Editing a nanobody against a RapZ C-terminal domain-containing protein

The target, a RapZ C-terminal domain-containing protein from Thermodesulfobacteriota: MSTKQLSSVKIMSFGFKYGSPNANYYFDVGFIKNPARDPKWNFFSTPDEEMRNFVLSQKPVVEFLKYIIPLIKILAPLDQAQVFAFGCNSGRHRSYILVEEIARQLKECGVPAKIVHREDDLQ

The starting nanobody, numbered sequentially rather than by an antibody scheme: QVQLQESGGGLVQAGGSLRLSCVASGRDLSNYVFVWFRQAPGKERKFVAAIGLSETRYAESVKGRFTISRDNAKNTVHLQMNSLKPEDTAVYYCHSSTNDGEEYYWGKGTQVTVSS

All structures and binding effects here are model predictions, and experiments might show something different.

Step 1. What does R57F, in the binder's CDR2, do to binding?

Prediction: Binding is much weaker. Arg57 lies against the target's Phe44, and with phenylalanine there the complex cannot be modelled reliably. Arginine's long, flexible, charged side chain may suit this aromatic neighbour in a way a rigid ring cannot.

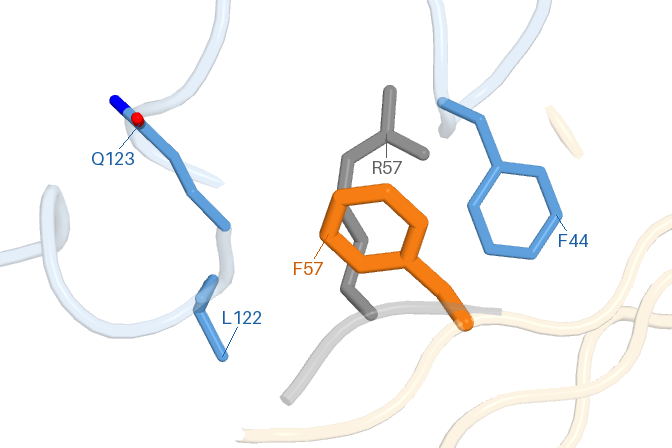
R57F near the target's Phe44, Leu122 and Gln123, with the old side chain gray, the new one orange and target residues blue. The close-ups each come from a single predicted structure, whose polar contacts are dashed; only those that persist from model to model count as bonds in the text.

Step 2. How does Y104L, in CDR3, compare with the starting design?

Prediction: It ranks worse. Tyr104 rests against the target's Lys17, while the leucine variant has no dependable binding mode. A flat ring probably covers the lysine's long side chain better than a branched aliphatic group does.

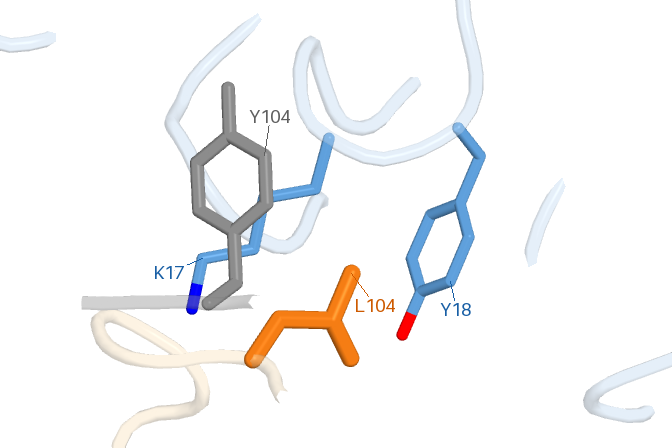
Y104L beside the target's Lys17 and Tyr18.

Step 3. What happens with A50I in CDR2?

Prediction: The edit is expected to reduce affinity. Ala50 already touches the target's Phe44, and isoleucine leaves the binder's placement uncertain. There may be little room for more than a methyl group.

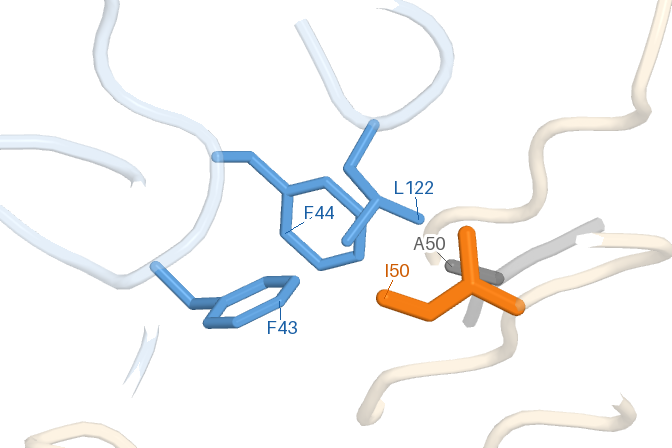
A50I with the target's Phe43, Phe44 and Leu122.

Step 4. What is the effect of G52L, also in CDR2?

Prediction: It is tolerated, with no clear gain. Gly52 only grazes the target's Phe44, whereas leucine packs against both Phe44 and Asn42. The binder's Val33 loses its own contact with Phe44, however, so the changes may cancel. The starting design remains the running best.

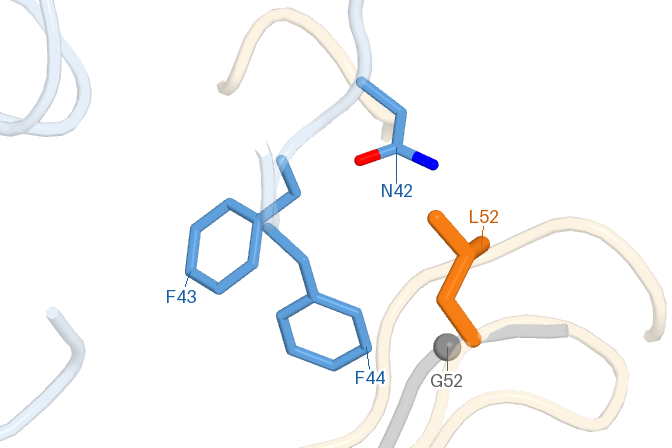
G52L near the target's Asn42, Phe43 and Phe44.

Step 5. How does Y58L fare in CDR2?

Prediction: Binding is about the same. Tyr58 only brushes the target's Asp121, and leucine makes no lasting contact, so the ring seems to contribute little. The edit is not kept.

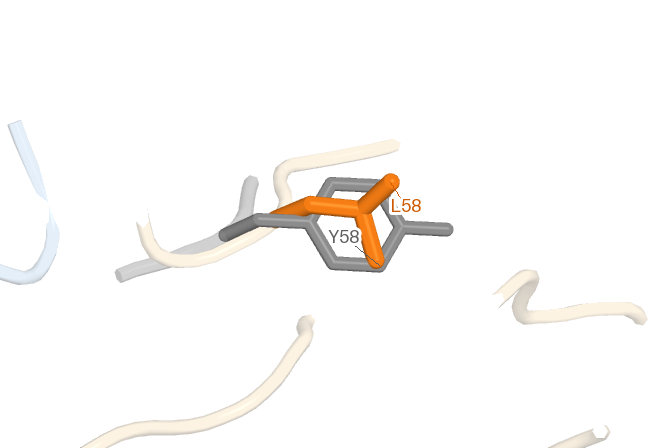
Y58L, with no target residue close enough to draw.

Step 6. What about a positive charge there, with Y58R?

Prediction: The ranking hardly moves. Arginine could in principle pair with the target's Asp121, but it forms no persistent contact. Position 58 appears peripheral, and tyrosine stays.

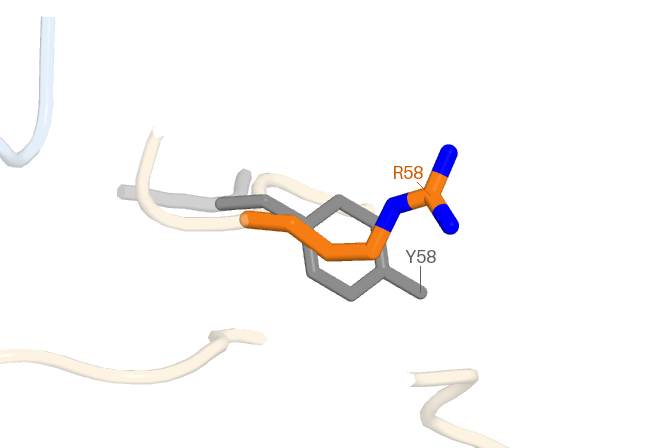
Y58R, with no target residue in drawing range.

Step 7. What does G52H do?

Prediction: Binding is weaker. Glycine's faint touch on the target's Phe44 gives way to a complex with no well-defined arrangement. Leucine was tolerated here, so size alone is an unlikely explanation; histidine's shape or polarity may matter.

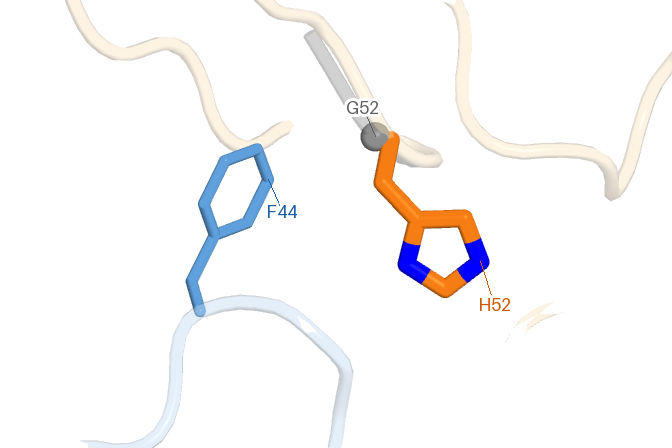
G52H next to the target's Phe44.

Step 8. How does V35L, in CDR1, affect binding?

Prediction: It is expected to enhance affinity. Val35 scarcely reaches the target's Phe43, but the longer leucine packs against it. The extra carbon probably fills a hydrophobic gap beside the ring. This design becomes the running best.

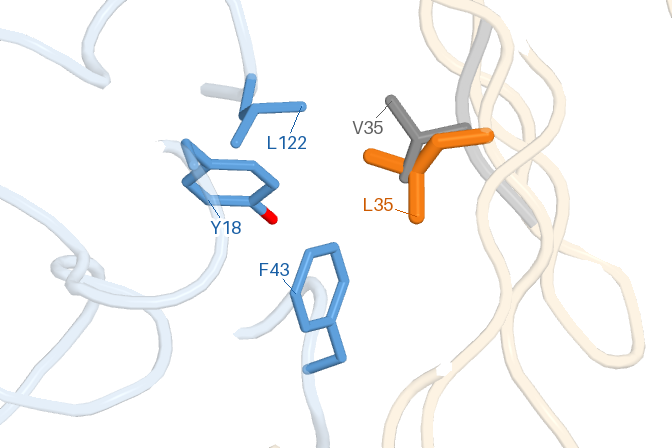
V35L among the target's Tyr18, Phe43 and Leu122.

Step 9. What follows from adding I51F in CDR2?

Prediction: The design ranks below the running best. Ile51 has only marginal contact with the target's Phe44, and phenylalanine has no stable contact at all. So small a change at the interface does not explain the decline.

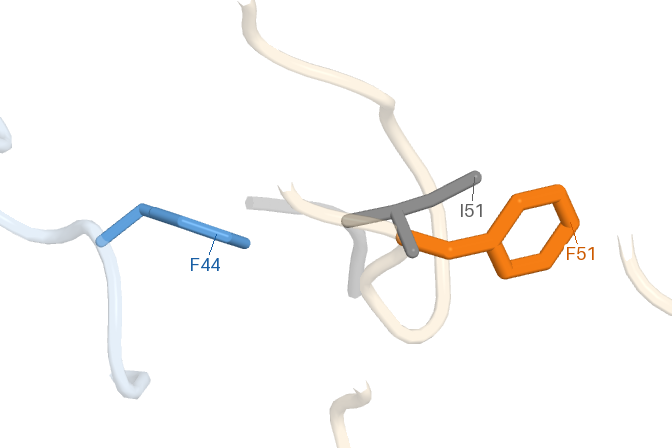
I51F and the target's Phe44.

Step 10. How does S97Y, in CDR3, change things?

Prediction: It is highly damaging. Ser97 hydrogen-bonds to the target's Lys17, and with tyrosine no credible complex emerges. Both residues carry a hydroxyl, but tyrosine holds it much farther out on a bulky ring, which probably cannot fit the same site.

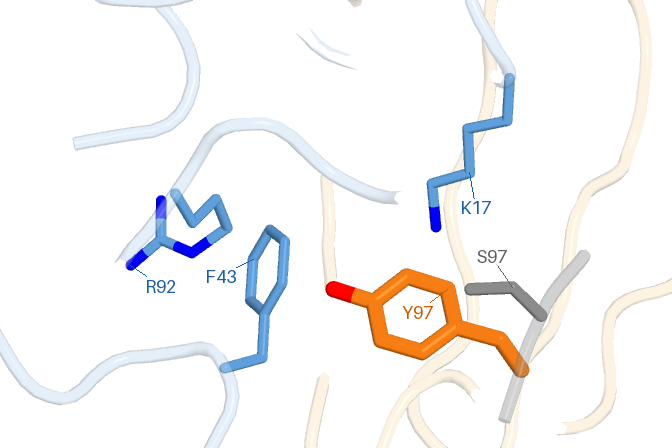
S97Y near the target's Lys17, Phe43 and Arg92.

Step 11. Where does G52I rank?

Prediction: It ranks worse. Isoleucine presses on the target's Phe44, which glycine hardly reached, and the binder's Asn99 gains a hydrogen bond to the backbone of target Trp41. As with leucine, the binder's Val33 loses Phe44. Isoleucine does not reach target Asn42 as leucine did, so it may compensate less.

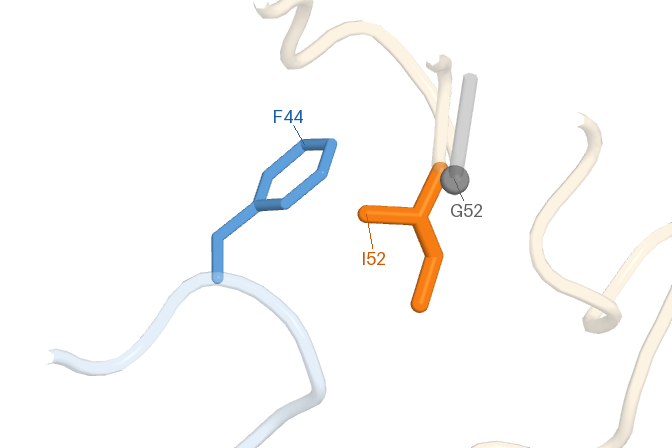
G52I beside the target's Phe44.

Step 12. What is the result of A50V?

Prediction: Binding is weaker. Valine contacts the target's Phe43 as well as Phe44, which alanine already touched, but the binder's Val33 again parts from Phe44. Together with A50I, this suggests that branched side chains crowd the spot.

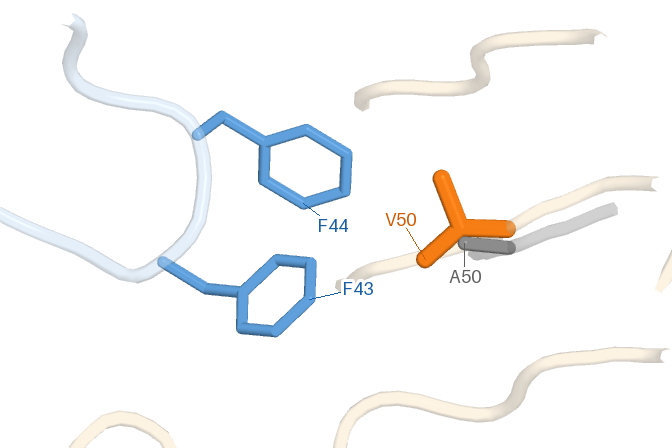
A50V with the target's Phe43 and Phe44.

Step 13. What does D100T do in CDR3?

Prediction: The edit is advantageous. Asp100 forms a salt bridge with the target's Arg37 and a backbone hydrogen bond to Asn34. Threonine gives up the salt bridge but keeps that bond, and packs against target Asn34, Ala36 and Arg37. Its backbone also bonds to target Asn89, taking over from the binder's Gly101, while binder His95 picks up contact with target Tyr18.

A close fit seems to matter more than charge here, perhaps because the binder's Glu102 also pairs with Arg37. The running best is now V35L/D100T.

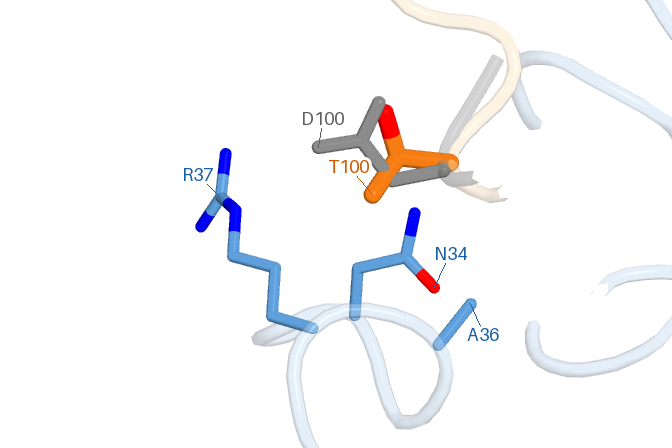
D100T against the target's Asn34, Ala36 and Arg37.

Step 14. How does Y104R fare on this background?

Prediction: It is expected to reduce affinity sharply. The aromatic contact with the target's Lys17 is removed, and the binder has no reliable position on the target. Placing a positive charge beside the lysine probably adds repulsion.

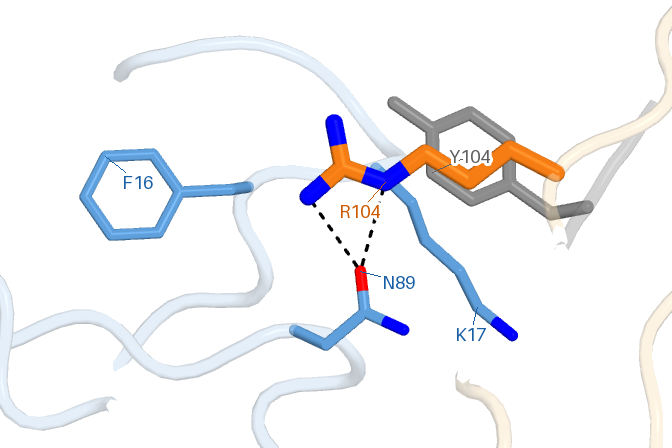
Y104R near the target's Phe16, Lys17 and Asn89.

Step 15. And what of Y104W?

Prediction: Affinity is essentially unchanged. Tryptophan lies against the target's Lys17 as tyrosine does. The binder's His95 loses a hydrogen bond to that lysine, and the backbone bond to target Asn89 shifts from binder Thr100 back to Gly101. The position appears to favor an aromatic ring, though a larger one adds nothing. Tyr104 is retained.

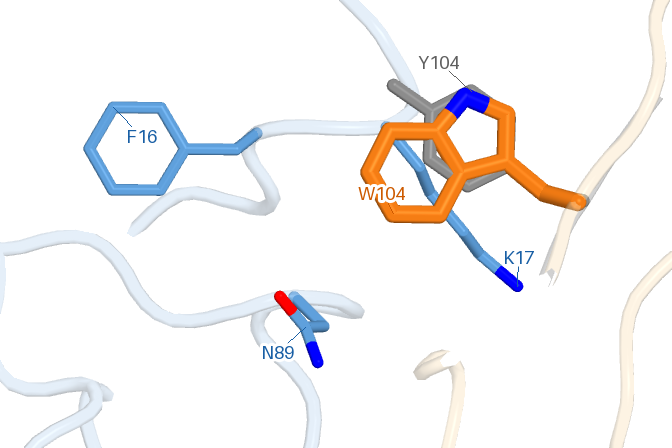
Y104W near the target's Phe16, Lys17 and Asn89.

Step 16. What happens with G52S?

Prediction: The design ranks far worse. Serine makes fuller contact with the target's Phe44 than glycine, but the binder's Val33 loses that ring. Binder Glu55 also loses its hydrogen bond to target Asn42, and binder His95 its packing with target Tyr18. Even a small side chain may shift the binder here, and only leucine seems to make up the cost.

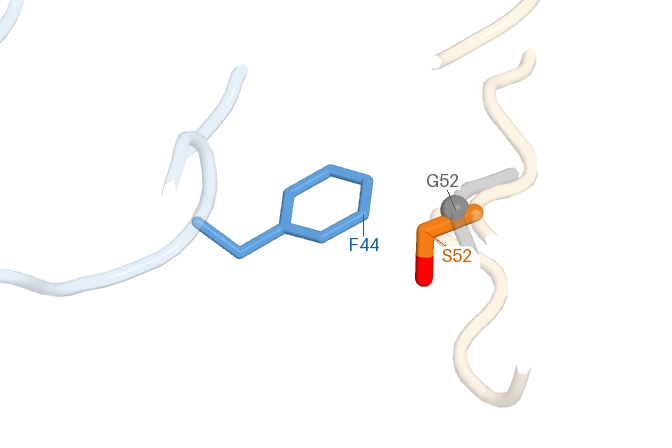
G52S alongside the target's Phe44.

Step 17. How does T100A compare with the running best?

Prediction: Binding is weaker. Alanine keeps the backbone bond to the target's Asn34 and the contact with Ala36, but loses threonine's packing against Asn34 and Arg37 and its bond to Asn89. The binder's Asn99 gains a bond to the backbone of Ala36, apparently too little in return. This supports the idea that threonine's side chain itself contributes.

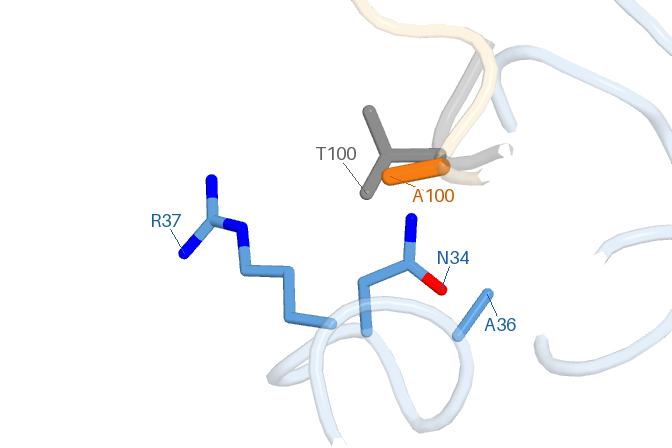
T100A with the target's Asn34, Ala36 and Arg37.

Step 18. What is the effect of V33A in CDR1?

Prediction: It is strongly damaging. Val33 spans the target's Phe43 and Phe44, while alanine reaches only Phe43. The binder's Thr100 also loses its backbone bond to target Asn89. Valine's branched side chain probably helps seat the binder against both rings.

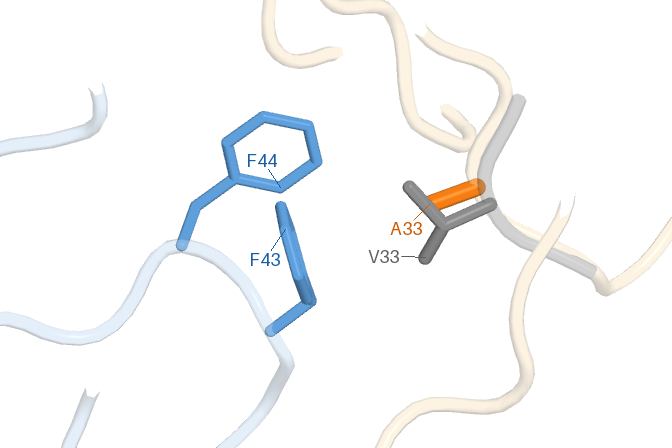
V33A facing the target's Phe43 and Phe44.

The best design overall is V35L/D100T. Its predicted binding is much stronger than that of the starting design, although its interface is modelled with only moderate confidence.

Its sequence: QVQLQESGGGLVQAGGSLRLSCVASGRDLSNYVFLWFRQAPGKERKFVAAIGLSETRYAESVKGRFTISRDNAKNTVHLQMNSLKPEDTAVYYCHSSTNTGEEYYWGKGTQVTVSS

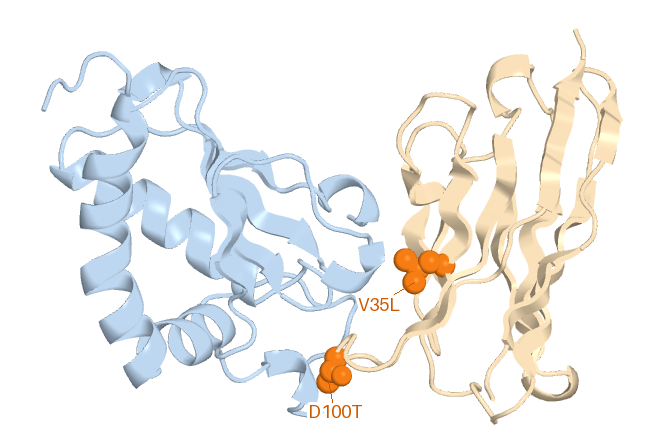
The whole final complex, with the target pale blue, the binder pale orange and the V35L/D100T side chains as orange spheres.

Around the target's Phe43 and Phe44, the predictions favor closely fitted hydrophobic residues on the binder: Val33, Leu35 and a small Ala50, with Arg57 alongside and glycine at 52. At the target's Lys17, they favor an aromatic residue at binder position 104 and the small, polar Ser97. Against target Asn34, Ala36 and Arg37, threonine at binder position 100 is preferred to aspartate or alanine.

Other modelled contacts were not tested by editing. The binder's Phe37, His95 and Trp106 meet target Tyr18, and its Phe47 meets target Asp121 and Leu122. Binder Glu55 and Asn99 engage target Asn42, and binder Glu102 pairs with target Arg37.

On the binder, the predictions argue against shrinking Val33, enlarging Ala50, placing phenylalanine at 51 or 57, putting a bulky ring at 97, or using leucine or arginine at 104. No replacement for Gly52 or Tyr58 is predicted to help. Added contact appears worthwhile where it fills a gap, but not where it costs Val33 its hold on the target's Phe44.